Interviewer: The target is a type II toxin-antitoxin system VapC family toxin from Alphaproteobacteria.

Target sequence: MRYLLDTHTLVWWLLDDIRLSHKARAAIADADNEILASAVSAFEVTMKHRLGKWPEAQPICAGFIKLITNERFGLLSIQTLHALQAGRLAGEHKDPFDRLLAAQAIHEDLIIVSTGSVFDTFGVQRLW

Starting minibinder sequence: MSEEEKEKIKRLIEELGKKMQGLSDEELVKLAEAQREKIEKGRGESAAAIALLLARHARRVAEGKESKESKKRFVEQLLEILDS

This is the structural model for those sequences.
């Protein structure tokens, strides 16, 4: 299975946080699964940390690429088509990070790992 | 990090791997915290990543979640960051 982690799921995995569900933890830990982390999450975590909203993420901000590659996760770039689709998604949800992650999941045929039910409304398959 | 700093951290990580085989959970937590502090004084992306992994490992040991296999993988992860 091919999974895209939303930003909170990624951070919770890297910190071994109890908020990560048993299903999410099992899916990420399974070596047969392809796990992707998005450049969207790099932007979200560094921006929120800079704004003082995510202090525990400081080492993730400082070591992002090394941590992702060390977990053997794929790094997913943001393409222009992802950004165009994110702006076009139907629905009232305005969070640009969620819309970009949803667009990437649709375009790349990925299951998103997220507690956020908003991804269901974008028509993205979700694991939690 | 300089090549000298990388080699020093690599040797510390290898010593950690050898010592972890015979230590109690409490001793492992203390050893990991001491090494984390030494490495955090280093700078850059590799130092930050290693510091996070050391803190995560210490917590897992304190919670009784480590196995011999997971300790081996932890040491391998640290060494891979230094080599990347």
């Amino acid at each position: 299975m091919r999974y895209l982690l939303d930003t909170h799921t990624l951070v919770w995995w890297l910190l071994d946080d109890i908020r990560l569900s048993h299903k999410a933890r099992a899916a990420i830990a399974d070596a047969d699964n392809e796990i992707l982390a998005s450049a969207v999450s790099a932007f979200e975590v560094t921006m929120k940390h800079r704004l003082g909203k995510w202090p525990e993420a400081q080492p993730i901000c400082a070591g992002f690429i090394k941590l992702i590659t060390n977990e053997r996760f794929g790094l997913l770039s943001i393409q222009t088509l992802h950004a165009l689709q994110a702006g076009r998604l139907a629905g009232e949800h305005k969070d640009p990070f969620d819309r970009l992650l949803a667009a990437q999941a649709i375009h790349e045929d990925l299951i998103i790992v997220s507690t956020g039910s908003v991804f269901d409304t974008f028509g993205v398959q979700r694991l939690w | 990090m300089s090549e000298e700093e990388k080699e020093k951290i690599k040797r510390l990580i290898e010593e950690l791997g050898k010592k972890m085989q015979g230590l109690s959970d409490e001793e492992l937590v203390k050893l990991a915290e001491a090494q984390r502090e030494k490495i955090e004084k280093g700078r850059g992306e590799s130092a930050a990543a290693i510091a996070l992994l050391l803190a995560r490992h210490a917590r897992r040991v304190a919670e009784g979640k480590e196995s011999k296999e997971s300790k081996k993988r932890f040491v391998e992860q640290l060494l891979e960051i230094l080599d990347s």

Every structure and outcome here reflects a prediction model's view of the interface, not a laboratory measurement.

What does Glu45Tyr do in the binder's third helix?

Designer: Computed binding goes down, so the starting design remains the reference. Neither version is placed reliably on the target, so no contacts explain why the aromatic ring fares worse than the acid.

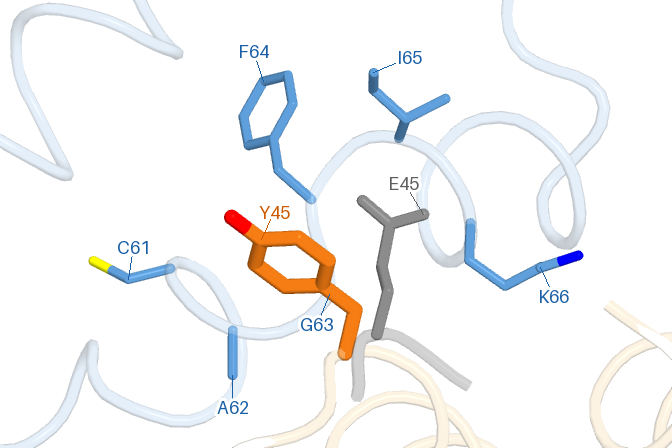
Glu45Tyr, with the old side chain in gray, the new one in orange and target residues Cys61 through Lys66 in blue. In every panel, a dashed line is a polar contact in that particular model; only those that persist from model to model count as bonds in the text.

Interviewer: And Arg56Ile, in the same helix?

Designer: It also underperforms in silico. A long, positive side chain becomes a branched hydrophobic one, but with both poses uncertain, the cause is unclear.

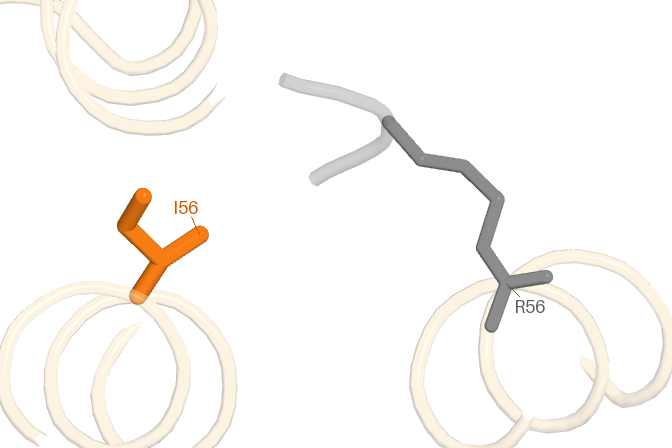
Arg56Ile, with the old binder laid onto the new pose.

Interviewer: What about Leu31Phe, in the second helix?

Designer: That is a predicted gain and becomes the reference. The binder now has a credible pose, although its Phe31 makes no consistent contact with the target. The larger ring may help by improving the binder's own packing.

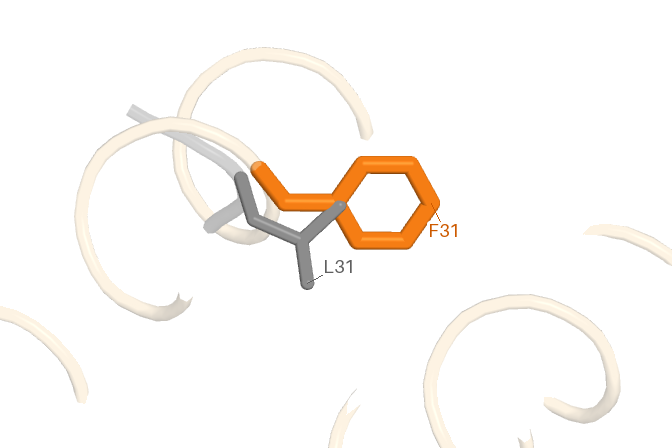
Leu31Phe in the binder.

Interviewer: How does Gly22Ser fare in the first helix?

Designer: It is computed to be favorable and is carried forward. Neither residue engages the target steadily. Serine allows less backbone freedom than glycine, which might steady this stretch of the fold.

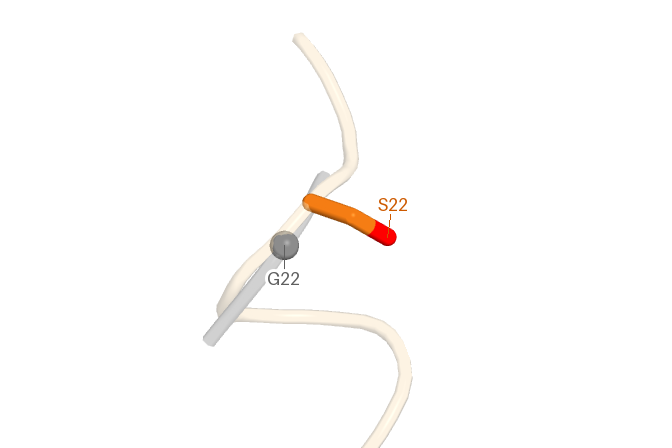
A close view of Gly22Ser.

Interviewer: And His57Phe, in the third helix?

Designer: Computed binding is essentially unchanged, so the reference keeps histidine. Neither ring has a lasting partner on the target, which may explain the tolerance.

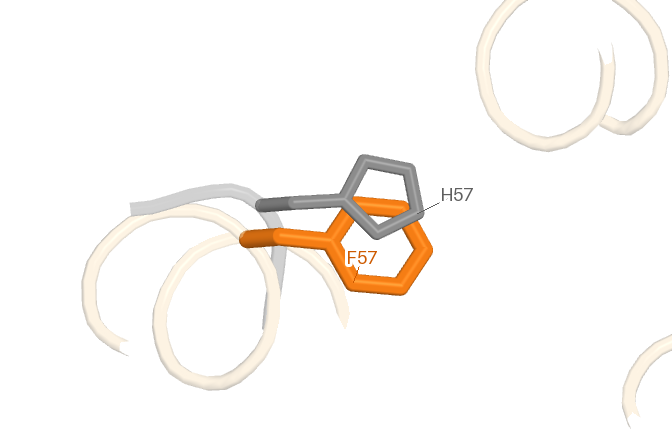
His57Phe in the binder.

Interviewer: What happens with Arg59Ile, further along that helix?

Designer: Computed binding goes down sharply. The arginine hydrogen-bonds to the backbone of target Leu15, whereas the variant has no dependable pose. An isoleucine side chain cannot donate that bond, so reach and polarity probably matter here.

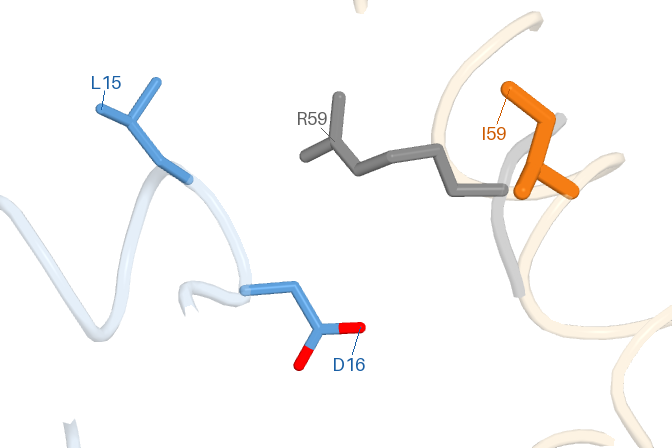
Arg59Ile laid onto the earlier pose, beside target Leu15 and Asp16.

Interviewer: And Ile81Gly, in the fourth helix?

Designer: It is a much poorer predicted binder. Binder Ile81 rests against target Lys66 and Asn70, and its backbone hydrogen-bonds to that lysine. With glycine, the placement becomes uncertain, plausibly because the packing surface disappears and the helix loosens.

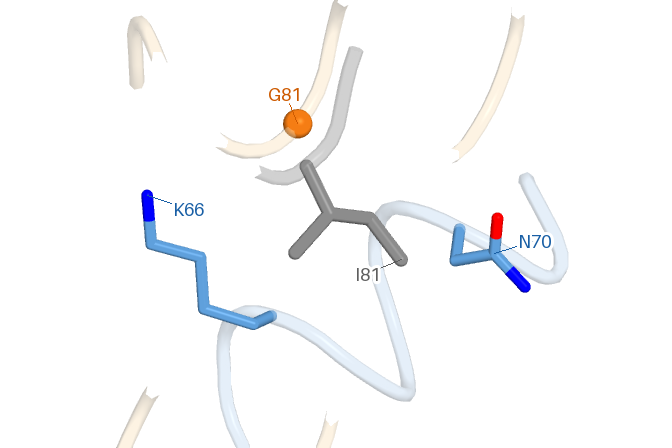
Ile81Gly laid onto the earlier pose, beside target Lys66 and Asn70.

Interviewer: What does Ala48Pro do in the third helix?

Designer: It is computed to be unfavorable. The small alanine fits against target Ala62, and the proline variant finds no clear pose. Proline lacks the backbone amide hydrogen and may distort the helix where it meets the target.

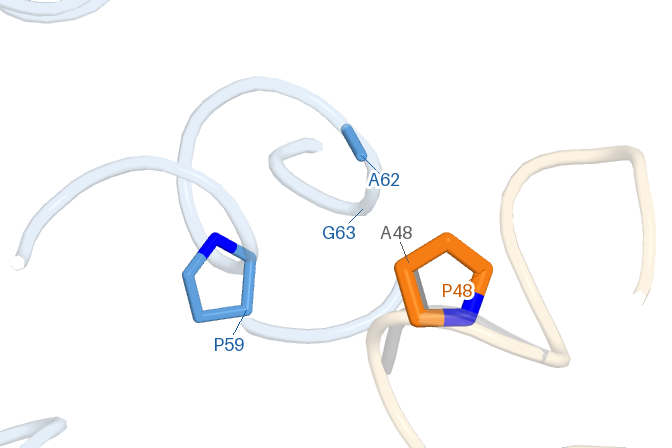
Ala48Pro with target Pro59, Ala62 and Gly63.

Interviewer: How about Glu45Lys+Leu52Glu+Glu63Ser, all in that helix?

Designer: That is a large predicted loss. In the reference, binder Glu45 lies against target Gly63 and Lys66 and hydrogen-bonds to the backbone of target Ile65 and Lys66. Binder Leu52 covers the target's hydrophobic patch of Leu15, Pro59, Ile60 and Leu67, while binder Glu63 sits near the like-charged target Asp16.

The variant cannot be placed with confidence. Burying a charge at position 52 is a likely cost, perhaps outweighing any repulsion relieved at 63, but the substitutions are not separated.

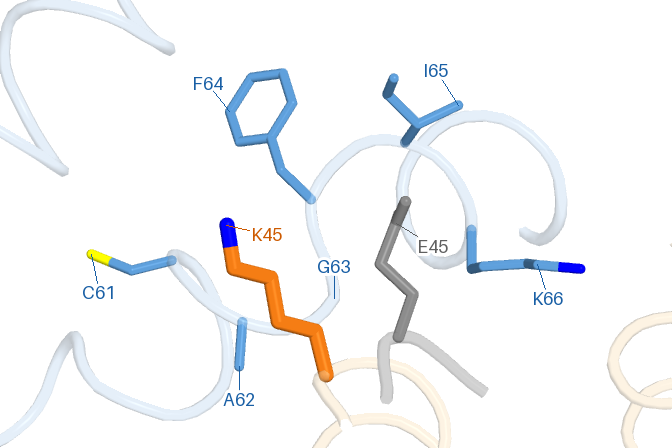
Glu45Lys laid onto the earlier pose, beside target Cys61 through Lys66.

Interviewer: And Leu54Ile, also in the third helix?

Designer: It outperforms the reference in silico and is kept, joining Leu31Phe and Gly22Ser. Neither side chain holds a contact with the target, so the different branching may suit the binder's internal packing.

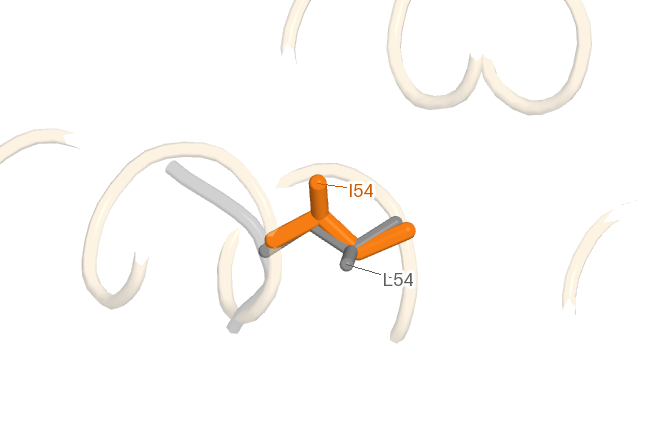
A close view of Leu54Ile.

Interviewer: What comes of Ala48Gly+Arg56Tyr+Ser84Thr, spanning the third helix and the binder's tail?

Designer: Computed binding falls a long way. In the reference, binder Ala48 meets target Ala62, and binder Arg56 lies against target Asp16 and forms a salt bridge with target Glu71. Binder Ser84 hydrogen-bonds to target Lys66 through both backbone and side chain.

No reliable pose survives. Tyrosine cannot replace the salt bridge and glycine may weaken the helix, though no single substitution can be blamed.

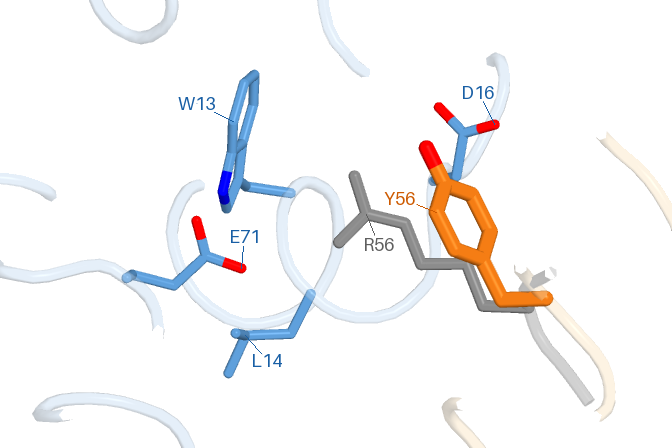
Arg56Tyr laid onto the earlier pose, beside target Trp13, Leu14, Asp16 and Glu71.

Interviewer: And Lys65Tyr, in the loop after the third helix?

Designer: It is a poorer predicted binder. The lysine only grazes target Asp16, and the tyrosine has no stable partner. Binder Arg59 also loses its hydrogen bond to the target's Leu15 backbone, and binder Arg60 loses its packing against target Asp16. The loop may therefore help position the neighboring arginines.

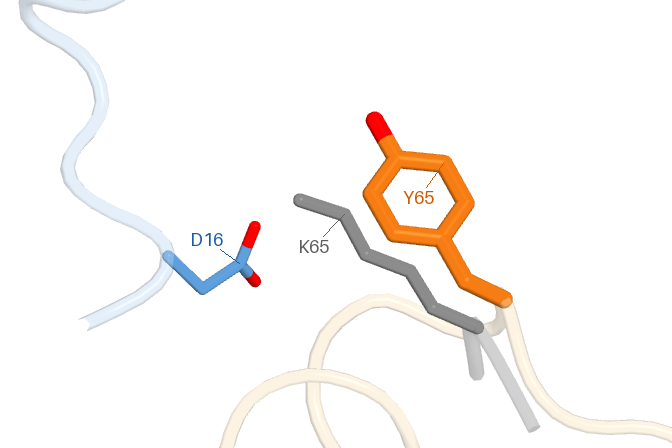
Lys65Tyr with target Asp16.

Interviewer: What about Glu45Ser+Ala48Ile+Arg56Lys, back in the third helix?

Designer: The combination is computed to be strongly unfavorable. The original residues contact the target at Gly63 and Lys66, at Ala62, and at Asp16 and Glu71, respectively, while the variant's placement is unresolved. Isoleucine may crowd the alanine's space, and lysine keeps the charge without arginine's broad hydrogen-bonding group. Each substitution's share is unknown.

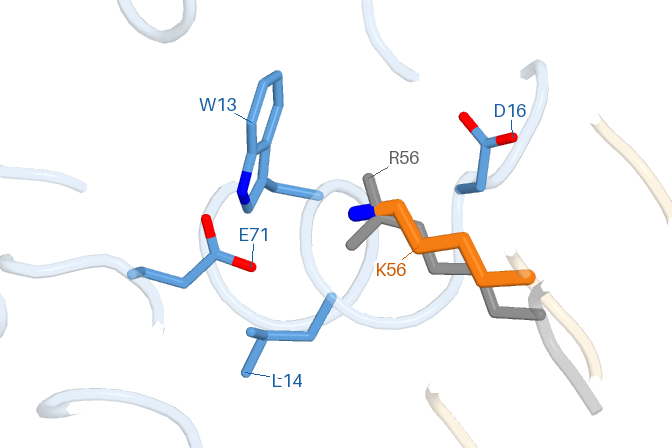
Arg56Lys with target Trp13, Leu14, Asp16 and Glu71.

Interviewer: How does Ile81Phe fare in the fourth helix?

Designer: It underperforms by a wide margin in silico. Like isoleucine, phenylalanine lies against target Lys66 and Asn70, and it even adds a backbone hydrogen bond to that lysine, so the contacts don't explain the loss. Taken with the glycine variant, this suggests that isoleucine's particular size and shape matter.

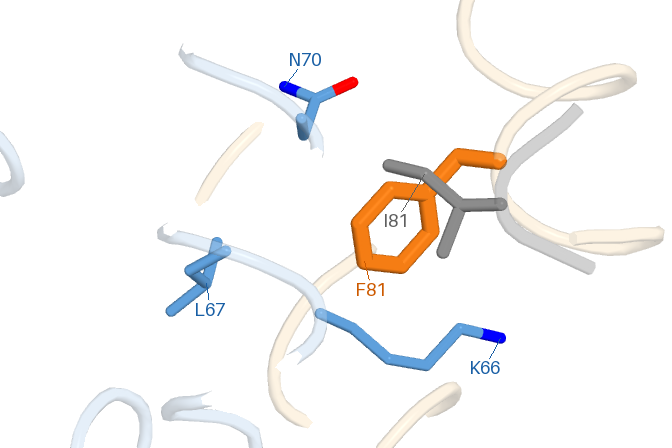
Ile81Phe with target Lys66, Leu67 and Asn70.

Interviewer: And Ala32Leu+His57Phe+Asp83Glu, across the second, third and fourth helices?

Designer: Computed binding goes up, making this variant the reference. None of these positions contacts the target steadily before or after, yet the pose shifts. Binder Glu45 leaves target Gly63 for packing and a backbone hydrogen bond with target Gln58. Binder Ala48 moves from target Ala62 to Pro59, and binder Ala49 leaves target Leu67.

The benefit seems indirect. His57Phe alone is neutral in an earlier reference, but that does not reveal which substitution helps here.

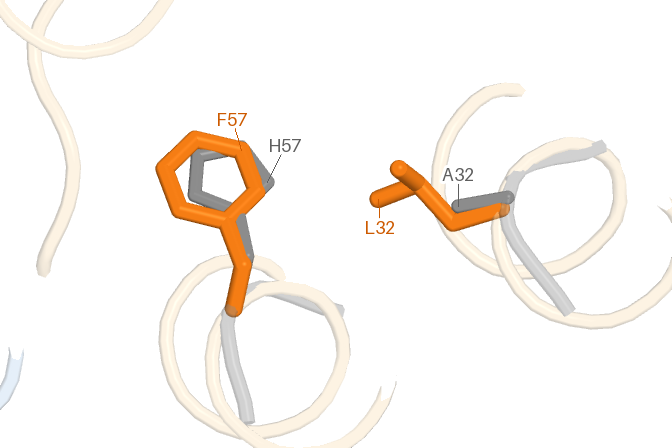
Ala32Leu+His57Phe, with the old binder laid onto the new pose.

Interviewer: What does Arg60Ala do in the third helix?

Designer: It brings a large predicted loss. The arginine packs against target Glu71 and hydrogen-bonds to the backbone of target Asn70 and Glu71, despite the nearby positive charge of target Arg72. Alanine keeps none of this.

The pose shifts too. Binder Glu45 loses target Gln58, binder Ala48 returns from target Pro59 to Ala62, binder Ala49 regains target Leu67, and binder Arg59 bonds to the target's Asp16 backbone. The arginine at 60 thus appears to anchor the reference's pose.

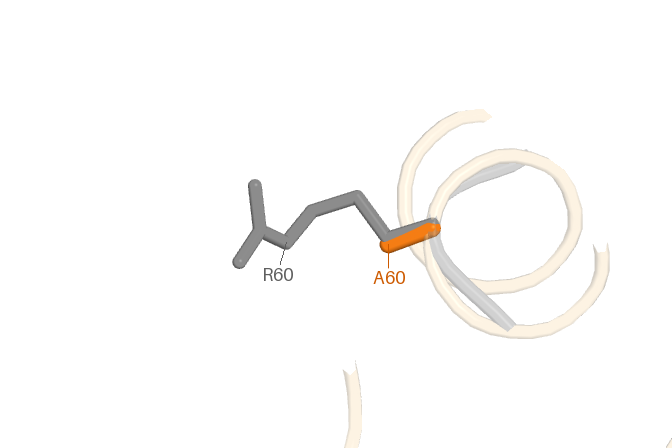
Arg60Ala, with the old binder laid onto the new pose.

Interviewer: And Phe74Ala, in the fourth helix?

Designer: It is a far poorer predicted binder. The ring only brushes target Asn70, yet without it the pose becomes unreliable. So light a contact hardly explains that, and the ring may instead support the binder's fold.

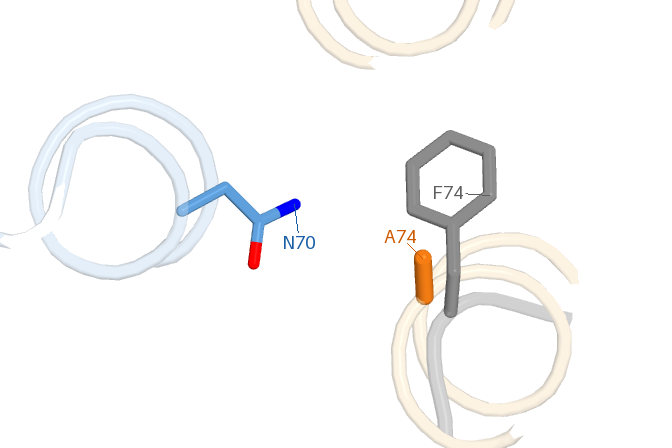
Phe74Ala laid onto the earlier pose, beside target Asn70.

Interviewer: Which design comes out best overall?

Designer: The one carrying Gly22Ser+Leu31Phe+Ala32Leu+Leu54Ile+His57Phe+Asp83Glu. It is a far better predicted binder than the start, with a confidently modelled interface.

Its sequence is: MSEEEKEKIKRLIEELGKKMQSLSDEELVKFLEAQREKIEKGRGESAAAIALLIARFARRVAEGKESKESKKRFVEQLLEILES

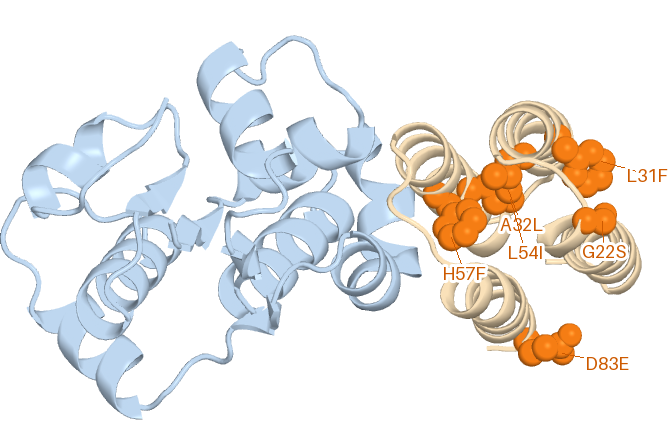
The final complex, with the target in pale blue, the binder in pale orange and side chains that differ from the start as orange spheres.

Interviewer: What does this target want from a binder?

Designer: The predictions favor a third helix with a compact hydrophobic face. Small residues at binder positions 48 and 49 fit against target Pro59 and Ala62, next to binder Glu45 on target Gln58. Binder Leu52 covers target Leu15, Pro59 and Leu67, and binder Leu53 meets target Lys66, Leu67 and Asn70.

Further along, they favor arginines. Binder Arg56 lies against target Trp13 and Leu14 and pairs with target Glu71, binder Arg59 pairs with target Asp16, and binder Arg60 bonds to the target's backbone at Asn70 and Glu71. In the loop, binder Lys65 reaches the backbone of target Ala29, and binder Glu66 pairs with target Arg72. The fourth helix surrounds target Lys66 with the binder's polar Gln77, acidic Glu80 and branched Ile81.

The predictions argue against trading those arginines for hydrophobic residues, putting proline at 48 or tyrosine at 45 or 65, stripping the ring from 74, or making 81 much smaller or bulkier. A charge at 52 is also suspect, though it appears only in combination. Every retained substitution lies outside the steady contacts, so the predictions favor preserving the contact face while refining the fold behind it.